Nanobody recognition of an Actinomycetes SUKH superfamily protein

The site on this SUKH superfamily protein from Actinomycetes poses a mixed chemical problem. Acidic and hydrophobic side chains lie side by side on a largely helical surface. Covering nonpolar groups is generally favorable, but taking water away from a carboxylate is costly unless the binder supplies hydrogen bonds in its place.

Target sequence: MASLDELIDAGGLVPPGEPFDWEQAEDVLQLRIPQDYRALVDAGGAGLWFDYIRVYAPGEQYSDRNLLDSNGVFEDLQIFWDNELSTPPDDLPAGARLIAWASTGTGPVLYWLVEPGSSTDPYPIYVQNADGDAWERFGMTTTDFLRGVQQNTVRSAFFAEEFLDRAQTFRAYSA

Starting nanobody sequence: EVQLVESGGGVVQPGGSLRLSCVASRITRRLLLMAWYRQTPGNQRDWLATIALFYMKNYADSVKGRFTVSRDNAKNTVYLQMNSLRPEDTALYYCRDKINDYWGQGTLVTVSS

A model of the two together, with the target as the first chain:
């Protein structure tokens, strides 16, 4: 609520011309998409936060930032793990999925951890480093994470050292 | 047994681009991990890029930023887009099914001024 309103204001968010079909997106992904994330994307569309964090949205027009591809991304993570090309999180619950919702300009990718049968909000946020061999966990909502990054109170050790200085708060992909 | 056939090789000037294709046939199971290699005369095959079933990829340092691997699963085809080609990229290019250890016959790329 507060984080969402602050991000909308700070980013100067303007709703995209076409609404998103979240019911279809949930059917494709087989999960409940976090309400705060949906509200954020409804308010400003998919876009680049802080000239660094590429937040995904559902739709083929978003190419490599299409939320609907994230089940395939998770299957690929498992293929890489099974072939020792990258490392899984240490404490991944049995049957859990990692669903990519954002990527960064230097390689790290941001995921929701979704457990089987879970409908709990929020899903913990996991961040994988660029090399694929380390993970971080953040127990907060999507909008609290982005707000915390904006305020420099939430910081991934994997993110670029200095990206907020002179950065534009938000740029929509389709604006 | 899977059969892999590379194509798209040819002669190109330095700075040019080529797109290689690797078409898989006789498929009995999904091709989970596909890779591109190249070989110059008198040398072993060098790994260039790997792609998982959908999106995840990695690259050798020598081609990172210039080459892009992709795939179209509806066509059972893996691609290698090669940009900013250099004379040292001249080689025979192979695709490989890394899980089952099948190789194609190769396609020749020549970069010459």
């Amino acid at each position: 609520m507060a984080s969402l309103d602050e991000l909308i204001d700070a980013g100067g968010l303007v709703p995209p011309g076409e609404p998103f079909d979240w019911e279809q997106a949930e059917d494709v992904l087989q999960l409940r998409i976090p309400q705060d994330y949906r509200a954020l994307v409804d308010a400003g569309g998919a876009g680049l936060w802080f000239d660094y964090i590429r937040v995904y949205a559902p739709g083929e027009q978003y190419s490599d930032r299409n939320l609907l591809d994230s089940n395939g991304v998770f299957e690929d993570l498992q293929i890489f793990w099974d072939n020792e090309l990258s490392t899984p999180p240490d404490d991944l619950p049995a049957g859990a999925r990692l669903i990519a919702w954002a990527s960064t300009g230097t390689g790290p990718v941001l995921y929701w951890l979704v457990e089987p049968g879970s409908s709990t909000d929020p899903y913990p946020i996991y961040v994988q480093n660029a090399d694929g061999d380390a993970w971080e966990r953040f127990g907060m909502t999507t909008t609290d994470f982005l707000r915390g990054v904006q305020q420099n109170t939430v910081r991934s050790a994997f993110f670029a050292e200095e990206f907020l200085d002179r950065a534009q708060t938000f740029r929509a992909y389709s604006a | 047994e899977v059969q892999l056939v590379e194509s798209g090789g040819g002669v190109v000037q330095p700075g040019g681009s080529l797109r290689l294709s690797c078409v898989a046939s006789r498929i009995t199971r999904r091709l989970l991990l596909m890779a591109w290699y190249r070989q110059t005369p008198g040398n072993q095959r060098d790994w260039l890029a790997t792609i998982a079933l959908f999106y995840m990829k990695n690259y050798a340092d020598s081609v990172k930023g210039r080459f892009t691997v992709s795939r179209d699963n509806a066509k059972n085809t893996v691609y290698l887009q090669m940009n900013s080609l250099r004379p040292e990229d001249t080689a025979l290019y192979y695709c490989r099914d890394k899980i089952n250890d099948y190789w194609g016959q190769g396609t020749l790329v020549t970069v010459s001024s």

All structures and outcomes here are predictions from a modeled interface, not measurements. Residues are numbered sequentially along each chain, without an antibody numbering scheme.

At the start, the binder's CDR1 sets Leu32 against target Ile79 and Leu33 against target Ile79, Phe80, Asn83 and Leu85, while its Arg30 forms a salt bridge with target Glu75. In CDR2, the backbone of residues 53 to 56 hydrogen-bonds to target Asp76. Each step alters the running best, which is initially this design.

1. Leu33Met, in CDR1, leaves predicted affinity about the same and is not kept. Methionine covers the same target residues as leucine: Ile79, Phe80, Asn83 and Leu85. Nearby contacts rearrange, with binder Thr50 reaching target Phe80 and Leu85 and binder Tyr55 losing its hydrogen bond to target Asp69. The patch appears to accept another flexible, nonpolar side chain of similar size.

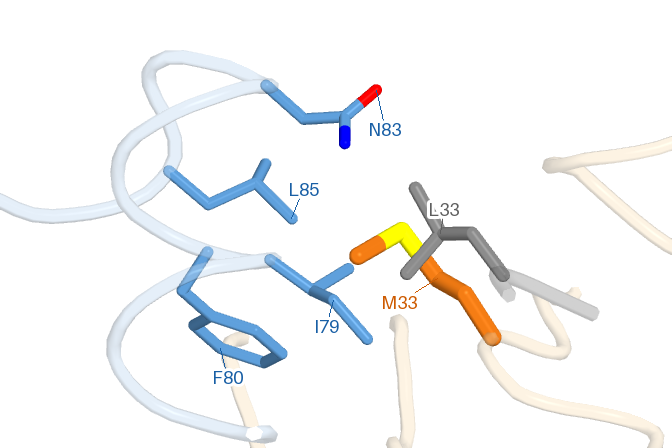
Leu33Met beside target Ile79, Phe80, Asn83 and Leu85, with the old side chain in gray, the new in orange and target residues in blue. The close-ups each come from a single predicted structure, whose polar contacts are dashed; the text goes by what most predictions agree on, which may be fewer bonds.

2. Asn58Lys, in CDR2, is favored by the calculation and enters the running best. Lysine keeps asparagine's contact with target Phe80 and adds a hydrogen bond to the backbone of target Leu85, while binder Tyr55 picks up target Ser63. The longer side chain plausibly serves twice, laying its methylene groups along the ring and carrying its amine to a backbone carbonyl.

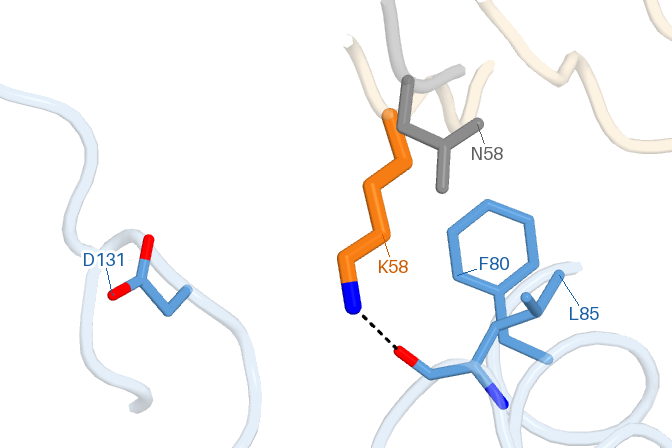
Asn58Lys with target Phe80, Leu85 and Asp131.

3. With Ala52Asn, in CDR2, predicted affinity is far lower, so alanine stays. Its methyl group sits against target Asp76 and Phe80, whereas the variant cannot be placed reliably on the target. A larger, polar amide probably finds no room so close to the backbone segment that holds Asp76.

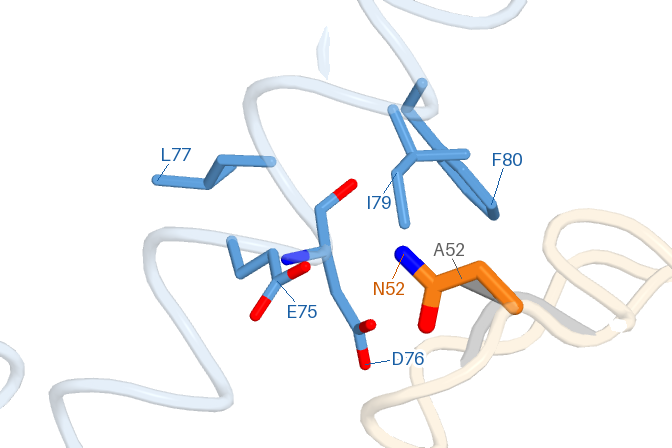
Ala52Asn superimposed on the earlier pose, with target Asp76, Phe80 and their neighbors.

4. Arg30His and Leu33Phe in CDR1, together with Tyr55Asp in CDR2, are strongly disfavored and are discarded. The binder shifts, the salt bridge to target Glu75 disappears, and binder Leu32 leaves target Ile79, although Phe33 meets the same residues as leucine did. Tyrosine had contacted target Ser63, Asp69, Gly72 and Val73 and bonded through its backbone to Asp76; aspartate only grazes Asp76. Repulsion between carboxylates is a reasonable suspect, but the three substitutions cannot be judged separately.

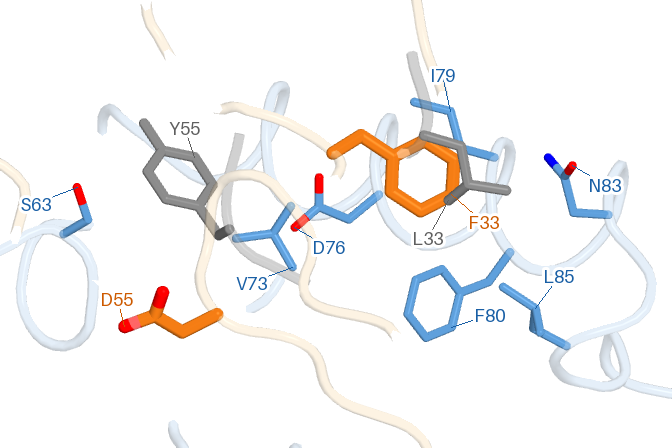
Leu33Phe and Tyr55Asp with target residues including Val73, Asp76, Ile79 and Phe80.

5. Ala52Trp lowers predicted affinity greatly and is dropped. An indole replaces the methyl group next to target Asp76 and Phe80, and no dependable binding arrangement emerges. An aromatic ring could in principle pair with Phe80, but space seems to be the limit here.

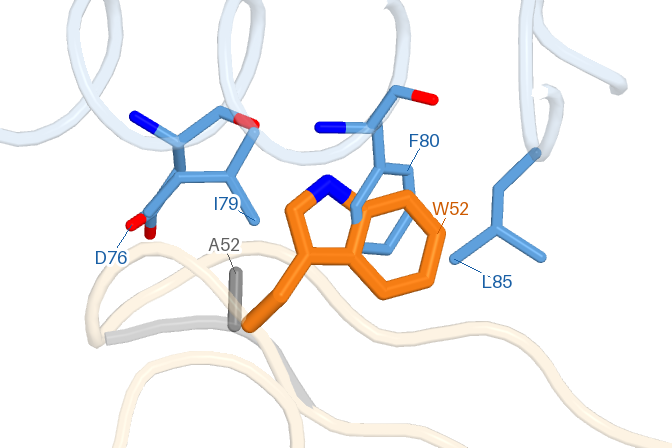
Ala52Trp overlaid on the earlier pose, with target Asp76, Ile79, Phe80 and Leu85.

6. Thr50Pro, in CDR2, is strongly disfavored by the calculation, and threonine remains. Threonine only brushes target Leu85, so lost contact hardly explains why the variant has no well-defined position on the target. Proline removes a backbone NH and restricts the chain's geometry, which may distort the strand leading into the binding loop.

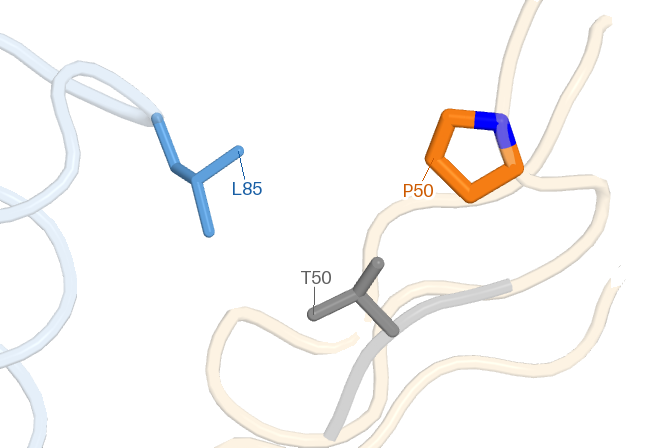
Thr50Pro placed on the earlier pose, near target Leu85.

7. For Leu33Glu, predicted affinity is much lower, and the running best is unchanged. Leucine lies among target Ile79, Phe80, Asn83 and Leu85, while the glutamate variant yields no trustworthy complex. The likely cost is that of burying a charge against a mostly nonpolar patch with no positive partner.

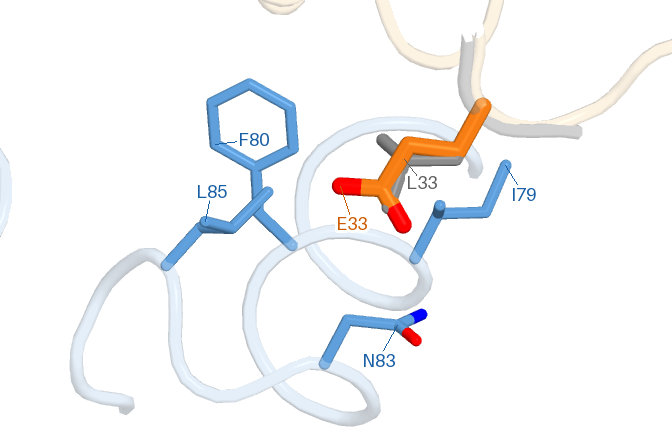
Leu33Glu superimposed on the earlier pose, with target Ile79, Phe80, Asn83 and Leu85.

8. Phe54His and Met56Leu in CDR2, with Lys98Glu in CDR3, give higher predicted affinity, and all are carried forward. Histidine preserves phenylalanine's contacts with target Gly72, Glu75 and Asp76 and adds a hydrogen bond to Glu75. Leu56 has the same partners as methionine, and Glu98 makes no persistent contact where lysine skimmed target Leu85. A ring able to donate a hydrogen bond should suit this acidic surface, though the step does not isolate its contribution.

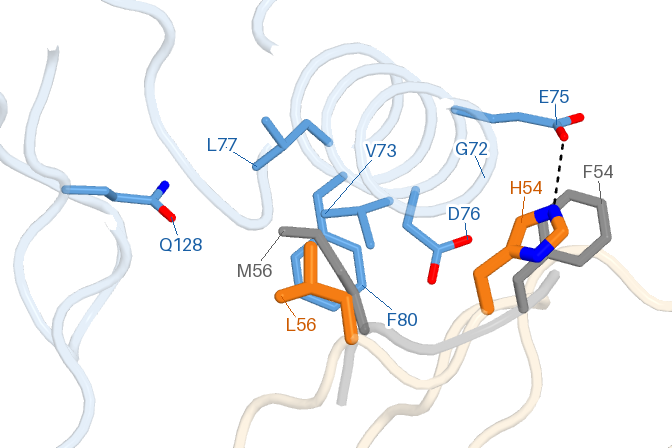
Phe54His and Met56Leu with target residues including Gly72, Glu75, Asp76, Leu77 and Phe80.

9. The combination of Leu32Ser, Leu33Val and Leu56Gln is heavily disfavored and is set aside. Ser32 scarcely reaches target Ile79, and Val33 and Gln56 each retain only target Phe80, with position 56 losing its backbone bond to target Asp76. As the binder moves, His54 gives up target Glu75 and Lys58 leaves Phe80, despite some new contacts elsewhere. Shorter or more polar side chains probably erode the hydrophobic center of the interface, but no single one can be blamed.

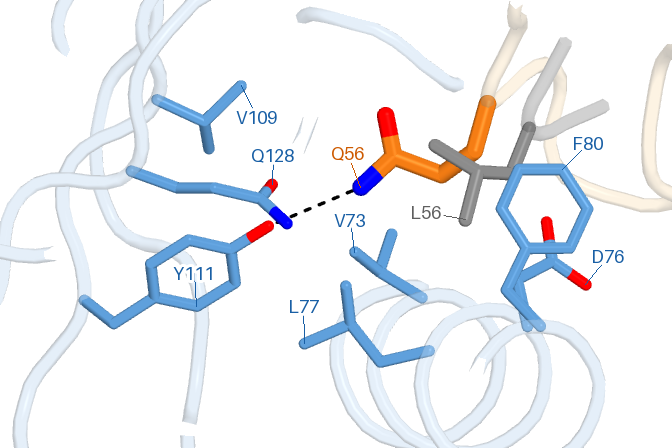
Leu56Gln with target residues including Val73, Asp76, Leu77 and Phe80.

10. Leu56Met raises predicted affinity, returning the original residue to the running best. Both residues contact target Asp76, Leu77 and Phe80 and keep the backbone hydrogen bond, so the contacts do not explain the difference. Unbranched methionine may simply fit more closely. The result also implies that the gain in step 8 comes from Phe54His, Lys98Glu or both.

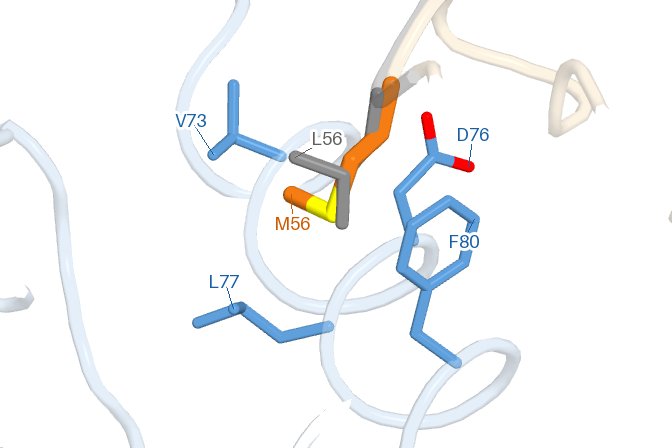
Leu56Met with target Val73, Asp76, Leu77 and Phe80.

11. Leu32Gln, in CDR1, is neither favored nor disfavored, and leucine is retained. Contact with target Ile79 becomes marginal, and binder His54 loses its packing against target Glu75. Since predicted affinity holds, the nonpolar contact from position 32 appears to contribute little.

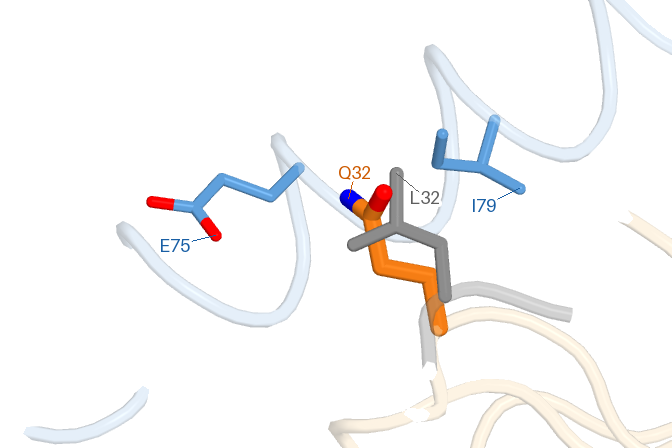
Leu32Gln with target Glu75 and Ile79.

12. Ala52Phe brings a large fall in predicted affinity and is rejected. Alanine's fit against target Asp76 and Phe80 gives way to a complex with no reliable geometry. An amide and two aromatic side chains now share this result, which points to size more than polarity as the constraint.

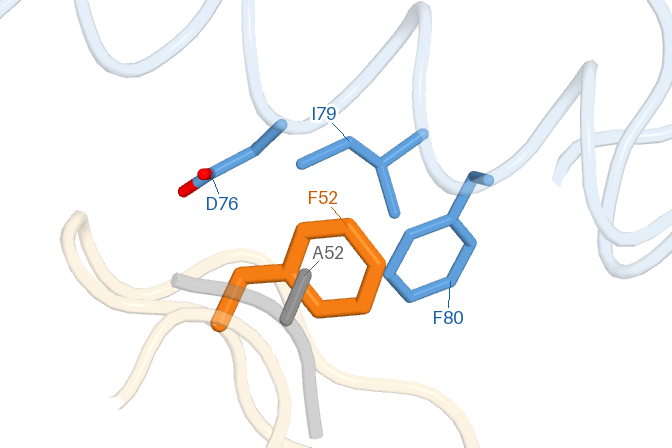
Ala52Phe with target Asp76, Ile79 and Phe80.

13. After Arg30Glu, in CDR1, predicted affinity is essentially unchanged, and arginine stays. The salt bridge to target Glu75 is replaced by two negative charges close together, so the contacts alone would suggest a penalty. Water may screen this pair, making both attraction and repulsion weak.

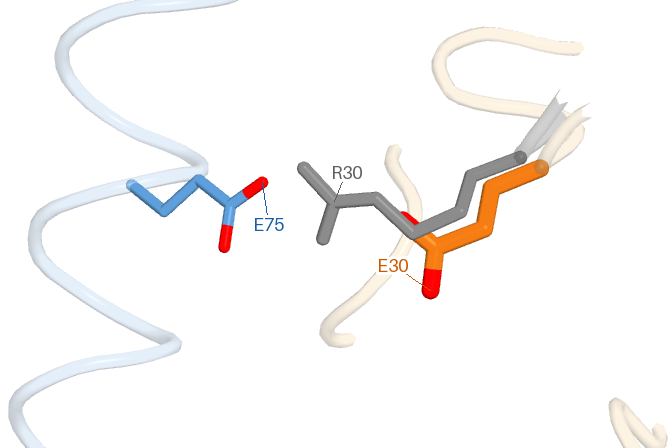
Arg30Glu with target Glu75.

14. Ile99Trp, in CDR3, is disfavored by the calculation and is not adopted. Isoleucine makes only glancing contact with target Asn83, whereas tryptophan rests against target Ile79. The added contact does not account for the decline; accommodating the bulky ring may cost more than its packing returns.

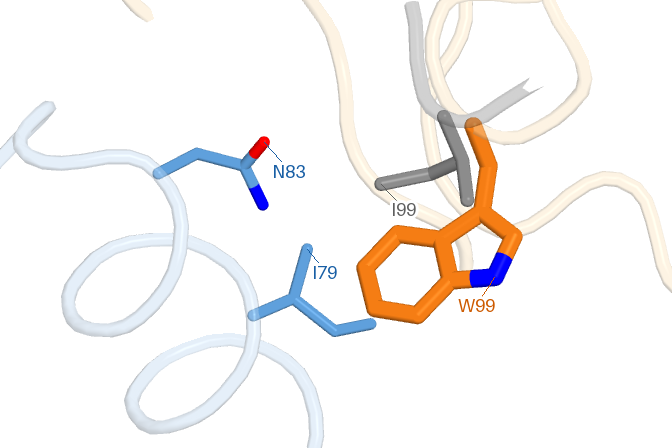
Ile99Trp with target Ile79 and Asn83.

15. Leu33Ala makes predicted affinity far lower, so leucine is kept. In a shifted complex, alanine touches target Ile79 and forms a backbone hydrogen bond to target Asp76, but no longer reaches Phe80, Asn83 or Leu85. Taken with the methionine and glutamate variants, this suggests that position 33 needs both reach and nonpolar character.

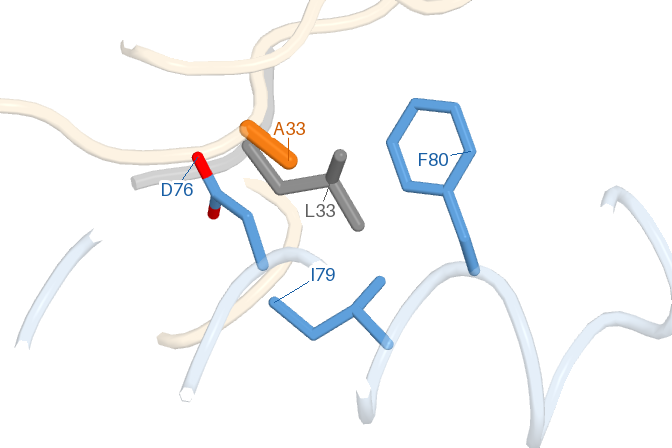
Leu33Ala with the old binder superimposed on the new pose, beside target Asp76, Ile79 and Phe80.

The best design overall is the one reached in step 10. It differs from the start by Phe54His, Asn58Lys and Lys98Glu. Its predicted affinity is far higher, and its interface is modeled with confidence.

Final nanobody sequence: EVQLVESGGGVVQPGGSLRLSCVASRITRRLLLMAWYRQTPGNQRDWLATIALHYMKKYADSVKGRFTVSRDNAKNTVYLQMNSLRPEDTALYYCRDEINDYWGQGTLVTVSS

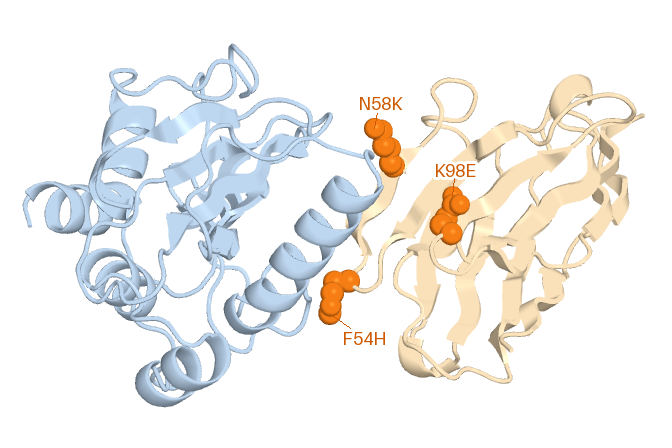
The whole final complex, with the target in pale blue, the binder in pale orange and side chains that differ from the start as orange spheres.

Against this target, the predictions favor a binder whose CDR2 backbone, from residue 53 to 56, hydrogen-bonds to target Asp76 while nonpolar side chains cover the surface around target Ile79 and Phe80. On the binder, this means leucine or methionine at 33, a small alanine at 52, and methionine in preference to leucine at 56. Lysine is favored at 58, where it spans target Phe80 and the Leu85 backbone. Histidine at 54 offers a hydrogen bond to target Glu75, although its predicted benefit is seen only together with binder Glu98.

Binder positions 30 and 32 appear more tolerant, accepting glutamate and glutamine respectively. The calculation disfavors larger residues at 52, a negative charge or a very short side chain at 33, proline at 50 and tryptophan at 99. Aspartate at 55 and glutamine at 56 also warrant caution, though each is disfavored only as part of a combination.